# Mutational analysis of a minibinder against ribosomal protein uL14

The target is large ribosomal subunit protein uL14, with the sequence: MEAIKADITQGLEKGSLITCADNTGARELKITSVMGYQGRKNRHPKAGLGDTITVSVTKGTPEMRRQVLEAVVVRQRKPIRRPDGTRVKFEDNAAVIIDDLGEPRGTEIKGPISREVAERYGTIASTATMIV

The starting design is a 94-residue minibinder with the sequence: DRIVSIRLYKDPEGYMVVKLRFKSGNVLEIGVKSEFFGQLATKIARQLNRLLRNLSPEELEEKVEIVEDEDFEEKDKEKFKEFLKKLKEIRERQ

Here is the predicted structure of the unmutated complex.
Amino acid sequence: MEAIKADITQGLEKGSLITCADNTGARELKITSVMGYQGRKNRHPKAGLGDTITVSVTKGTPEMRRQVLEAVVVRQRKPIRRPDGTRVKFEDNAAVIIDDLGEPRGTEIKGPISREVAERYGTIASTATMIV
Amino acid sequence: DRIVSIRLYKDPEGYMVVKLRFKSGNVLEIGVKSEFFGQLATKIARQLNRLLRNLSPEELEEKVEIVEDEDFEEKDKEKFKEFLKKLKEIRERQ
């Protein structure tokens, strides 16, 4: 018997502006690419909760602005559907910046993250203050 | 980050929603169809418990608002009242 997984609608694409949820100094991120996308020819890649994305920092401290970095999506506005019939949505789309080893660059995550992200990324989970 | 308001409402799609606003400006909404509300309410309250620890029972009651719009029915009000009872019970065991 296979475990039933959450249904995560993926609606974030290249060019989307999202919140930076960590304390690195970045405030707003622009998605420049989606890693691991397996889309059809000529379709725009889309990302959702738990996906790793490449971003540029559009707002933040001078040190952070205009950097191109990797990040993991930790909140999304589109609902996620859990097997028990629960639907969860966040009021914003947000990501946390990760380093070359895939670990959070910041030391604190502001606001909630989804359980689906926490289950996949243990170091992000340990940095989070609330997991939904 | 501290919770500054808790709004309970029914959205246009028929979900019973718990909306939390934090001092930082972050917002979380968790919604469920009525058939799962009791199970979700307990899970939500337990998951949020550590953020609610900094609120006294009086503060919690003051920050909670049930928002009644045109789609709001009397049984929806009773379901939110039951959720608030469960939340209070969890808080009292702390």

All structures and effects on binding described here come from a model that predicts structure, not from experiments.

Step 1. Asn26→Val, in the binder's third strand, is predicted to strengthen binding greatly. The starting design cannot be placed reliably on the target, whereas the mutant docks with Val26 against target Arg75 and Pro112. Valine favors strand geometry, and its nonpolar side chain probably suits the proline ring and the aliphatic part of the arginine better than an amide does. This variant becomes the working design.

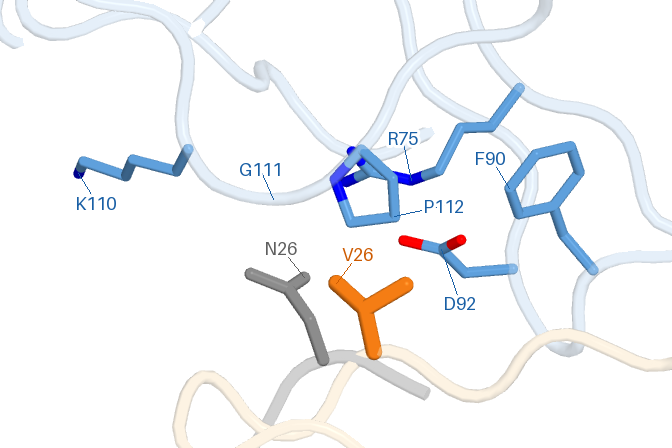
Asn26→Val with target residues including Arg75, Phe90 and Pro112, showing the old side chain in gray, the new one in orange and the target residues in blue. Dashes in these pictures mark polar contacts in a single prediction; the text follows the consensus of the predictions, so the two can differ.

Step 2. Val26→Asp is predicted to be severely damaging. In place of the packing against target Arg75 and Pro112, the model finds no dependable binding arrangement. Although an arginine is nearby, the site appears to need nonpolar contact more than a complementary charge. Val26 is retained.

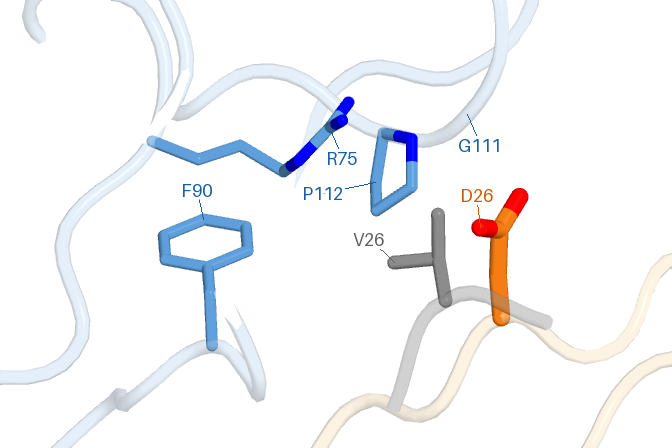
Val26→Asp with target Arg75, Phe90, Gly111 and Pro112.

Step 3. Phe22→Tyr in the second strand and Ile44→Val in the first helix are together predicted to weaken binding sharply. Binder Phe22 rests against target Pro112 and Met130, but tyrosine keeps only the Met130 contact, while either residue at position 44 merely grazes target Thr86. Binder Val26 also loses its packing with target Arg75, and binder Lys43 its salt bridge to target Asp84. Binder Glu29 trades its proximity to target Glu91 for a salt bridge to Lys89, which does not compensate. The added hydroxyl may disturb the nonpolar patch, but the two mutations are not tested separately. Neither is kept.

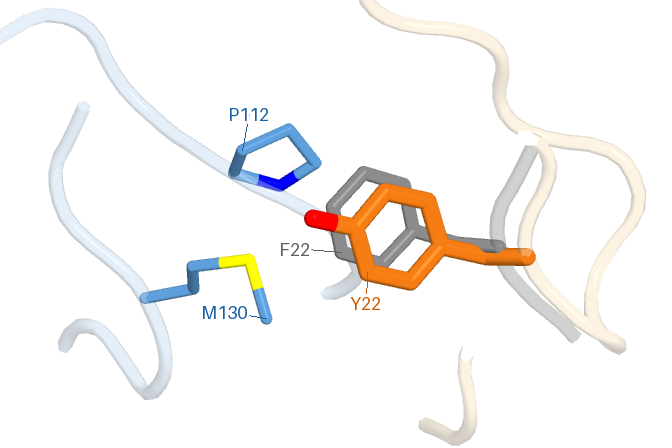
Phe22→Tyr with target Pro112 and Met130.

Step 4. Glu29→Asn in the third strand, combined with Leu40→Gln in the first helix, is predicted to be advantageous. Binder residue 29 keeps its backbone hydrogen bond to target Lys89, and a hydrogen bond to target Glu91 replaces the close approach of two negative charges. Binder Leu40 lightly touches target Asp84, Gly85 and Thr86, and glutamine brushes only Asp84. Relief of charge repulsion is a plausible explanation, although the gain belongs to the pair. Both mutations enter the working design.

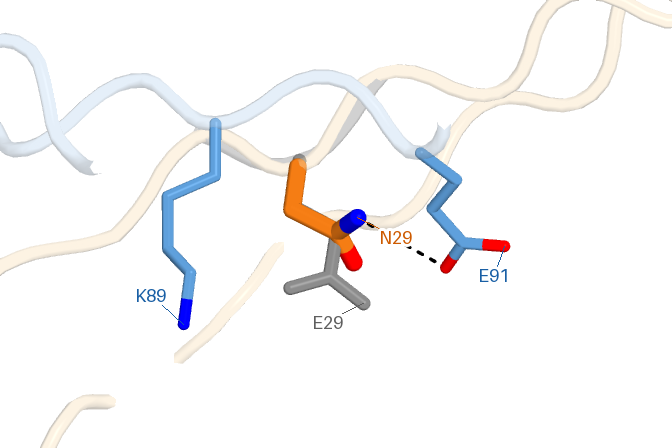
Glu29→Asn with target Lys89 and Glu91.

Step 5. Pro57→Leu, in the second helix, is predicted to be tolerated, with essentially no change in binding. Neither side chain makes a persistent contact with the target, which is consistent with a neutral result. The working design keeps proline.

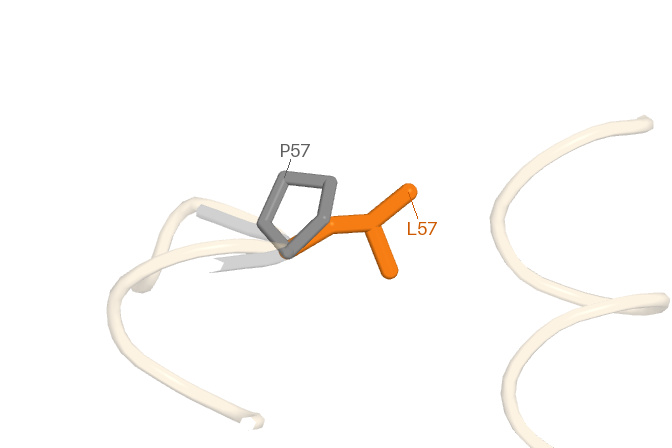
Pro57→Leu, with no target residue near enough to be drawn.

Step 6. For Tyr15→Gln, in the second strand, the prediction is a large weakening of binding. Binder Tyr15 lies against target Arg87, which glutamine scarcely reaches, and the salt bridges from binder Asp11 and Glu13 to that arginine both disappear. New packing between binder Ile44 and target Thr86 does not offset these losses. The aromatic ring may hold the arginine where the two acidic residues can engage it. Tyr15 stays.

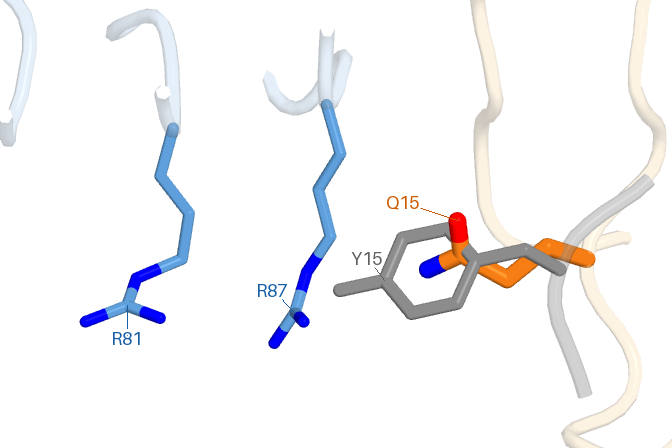
Tyr15→Gln with target Arg81 and Arg87.

Step 7. Asn29→Glu and Gly31→Ser, both in the third strand, are predicted to be damaging. Their backbone hydrogen bonds to target Lys89 and Arg87 persist, but the glutamate, while packing against Lys89, again places a negative charge beside target Glu91. Binder Asp11 loses its salt bridge to target Arg87, although binder Tyr15 gains a hydrogen bond to that residue and binder Ile44 meets target Thr86. Renewed repulsion would agree with step 4, but a contribution from the serine cannot be excluded. The pair is discarded.

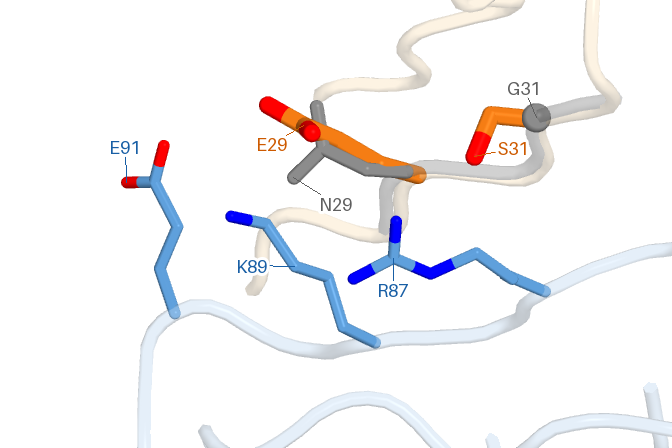
Asn29→Glu and Gly31→Ser with target Arg87, Lys89 and Glu91.

Step 8. Lys23→Glu in a loop and Val32→Ala in the third strand leave predicted binding about the same. Binder residue 23 has no lasting target contact with either charge. Binder Val32 packs against target Thr86, whereas alanine only skims Gly85. New packing of binder Asp1, Ile30 and Gln40 against target Met130, Val88 and Asp84, respectively, may make up the difference. The working design is unchanged.

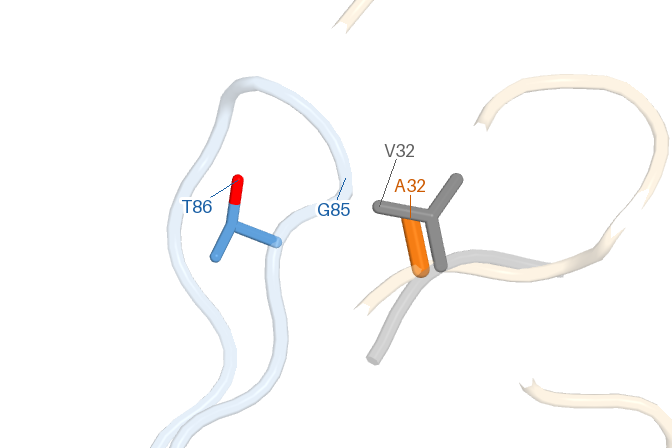
Val32→Ala with target Gly85 and Thr86.

Step 9. Tyr15→Glu together with Val26→Ser is predicted to be highly damaging. Binder Glu15 packs against target Arg87 and forms a salt bridge with it, but binder Glu13 loses its own. Binder Ser26 makes only glancing contact with target Arg75, Gly111 and Pro112, in place of the packing that valine provides. Either mutation could be costly, and neither is carried forward.

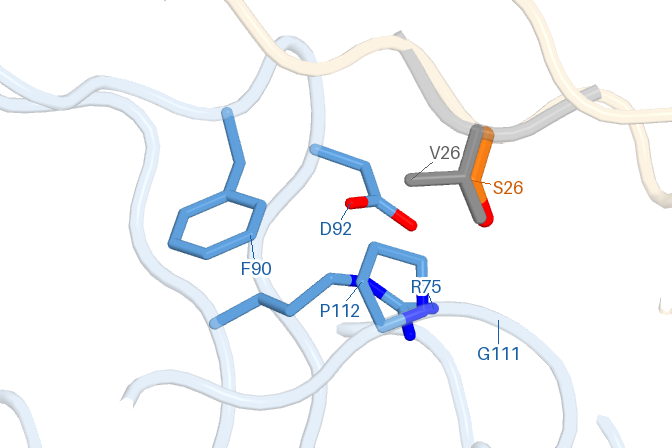
Val26→Ser with target Arg75, Phe90, Asp92, Gly111 and Pro112.

Step 10. Gly31→Ser, now paired with Phe36→Ile in the first helix, is predicted to be tolerated without benefit. Serine preserves the backbone hydrogen bond to target Arg87. Isoleucine lightly touches target Asp84 and Gly85, whereas phenylalanine has no consistent contact. The salt bridge from binder Asp11 to target Arg87 is lost here too, which suggests that the penalty in step 7 owes more to binder Glu29 than to that loss. Neither mutation is adopted.

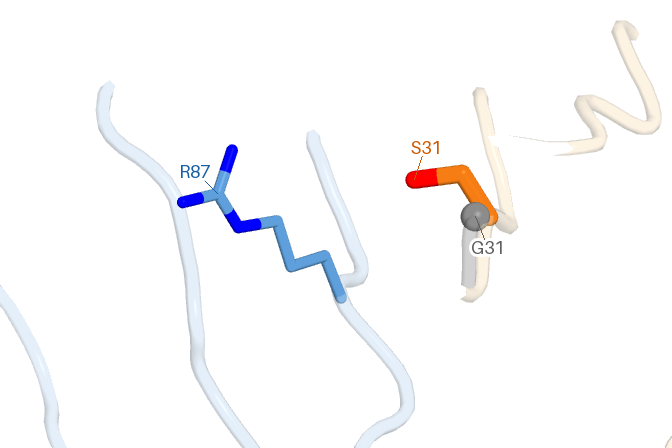
Gly31→Ser with target Arg87.

Step 11. Val32→Ala on its own is predicted to be neutral. Packing against target Thr86 again gives way to marginal contact with Gly85. Binder Ile30 now lies against target Thr86 and Val88, and binder Asp1 against target Met130, so other residues appear to compensate for the smaller side chain. Valine remains in the working design.

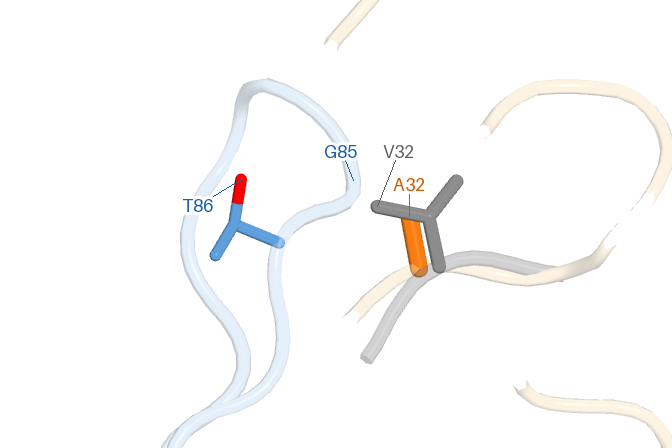
Val32→Ala beside target Gly85 and Thr86.

Step 12. Val32→Ser is predicted neither to strengthen nor to weaken binding appreciably. Like alanine, serine gives up target Thr86 and just reaches Gly85. Meanwhile, binder Ile30 gains packing with target Val88, and binder Gln47 forms a hydrogen bond to target Arg82. Position 32 thus seems to accept a small side chain of either polarity. The mutation is not kept.

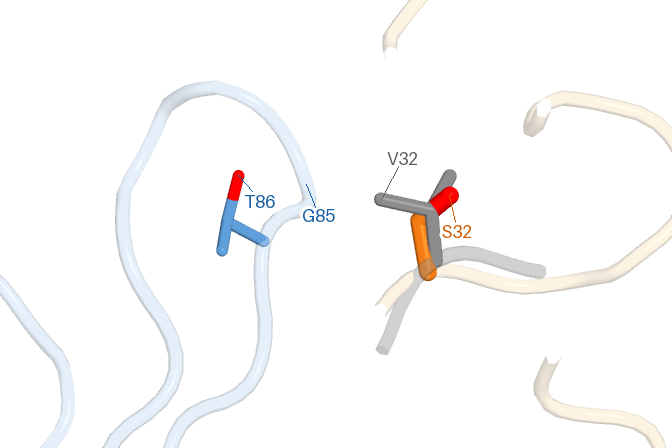
Val32→Ser with target Gly85 and Thr86.

Step 13. Val26→Asp, this time in a design carrying Asn29 and Gln40, is predicted to weaken binding drastically. As in step 2, the packing against target Arg75 and Pro112 is lost along with any well-defined placement of the binder. The gain from step 4 does not rescue a carboxylate here, and Val26 is retained.

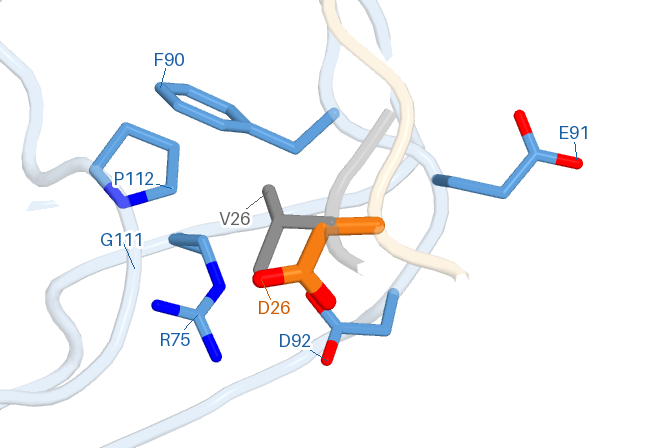
Val26→Asp with target residues including Arg75, Phe90, Glu91 and Pro112.

Step 14. Tyr15→Glu alone is predicted to weaken binding. Salt bridges to target Arg81 and Arg87 replace the ring's packing against Arg87, while binder Glu13 loses its bridge to that residue. The added charge pairs apparently do not repay the loss of aromatic contact. The penalty is smaller than in step 9, implying that Val26→Ser adds damage of its own there. The working design keeps Tyr15.

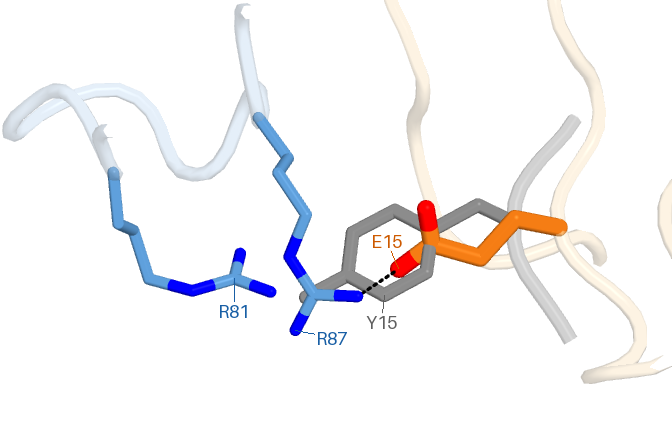
Tyr15→Glu with target Arg81 and Arg87.

Step 15. Val26→Glu is predicted to be very damaging. Whereas valine sits against target Arg75 and Pro112, the glutamate variant cannot be docked with confidence. The longer acid fares like aspartate, probably because either charge would have to shed water to occupy this site. The mutation is rejected.

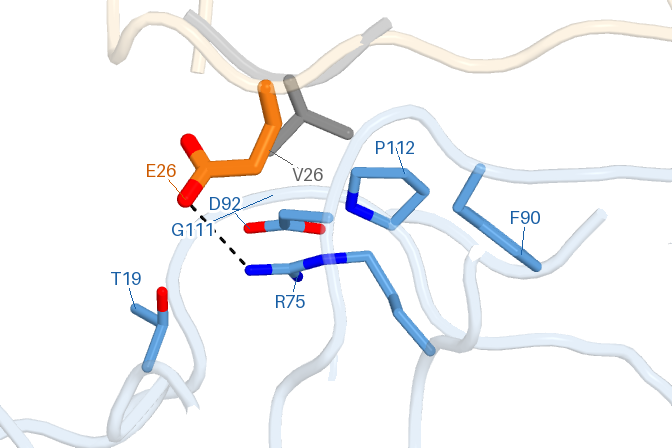
Val26→Glu with target residues including Arg75, Phe90, Asp92 and Pro112.

Step 16. With Tyr15→Leu and, in the first helix, Leu51→Val, binding is predicted to weaken substantially. Binder Leu15 still packs against target Arg87, but binder Asp11 loses its salt bridge there. Binder Leu51 spans target Met130 and Val132, whereas the shorter valine reaches only Val132. Both the missing ring and the reduced reach may matter, and their shares cannot be separated. Neither mutation is retained.

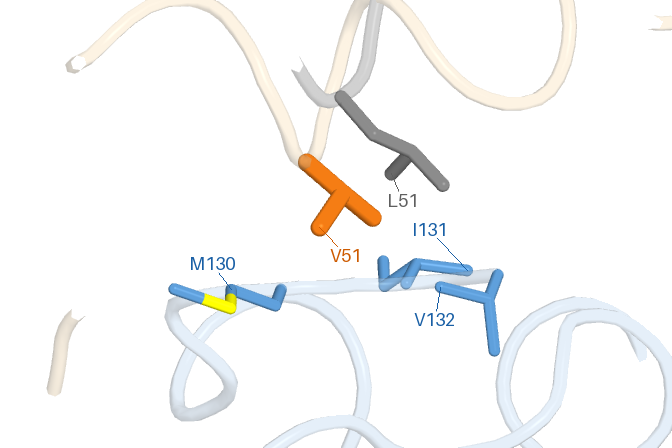
Leu51→Val with target Met130, Ile131 and Val132.

The best design overall is the working design from step 4, carrying Asn26→Val, Glu29→Asn and Leu40→Gln. It is predicted to bind far better than the starting design, and its interface is modelled with confidence. Its sequence is: DRIVSIRLYKDPEGYMVVKLRFKSGVVLNIGVKSEFFGQQATKIARQLNRLLRNLSPEELEEKVEIVEDEDFEEKDKEKFKEFLKKLKEIRERQ

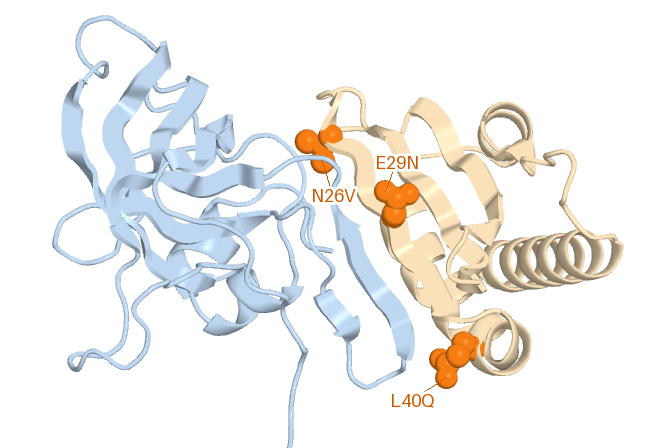
The final complex, with the target in pale blue, the binder in pale orange and the side chains that differ from the start as orange spheres.

Against uL14, the predictions favor a binder strand that pairs with the target backbone, here through hydrogen bonds from binder Val27, Asn29 and Gly31 to target Glu91, Lys89 and Arg87, respectively. Binder position 26 calls for a compact nonpolar side chain against target Arg75 and Pro112, where valine outperforms asparagine, serine and both acids. Binder Phe22, Leu28 and Leu51 extend the nonpolar contact over target Phe90, Pro112, Met130 and Val132. Tyrosine is preferred at binder position 15, where it lies against target Arg87 while binder Asp11 and Glu13 supply salt bridges. Near target Glu91, which pairs with binder Lys19, a neutral hydrogen-bonding residue at position 29 appears preferable to an acid.

The predictions argue most clearly against polar or acidic residues at binder position 26 and against replacing Tyr15 with glutamine or glutamate. Tyrosine at position 22, leucine at 15 and valine at 51 are also suspect, although each is tested only alongside another mutation. Binder positions 23, 31, 32, 36 and 57 can accommodate the substitutions tried, with no predicted gain.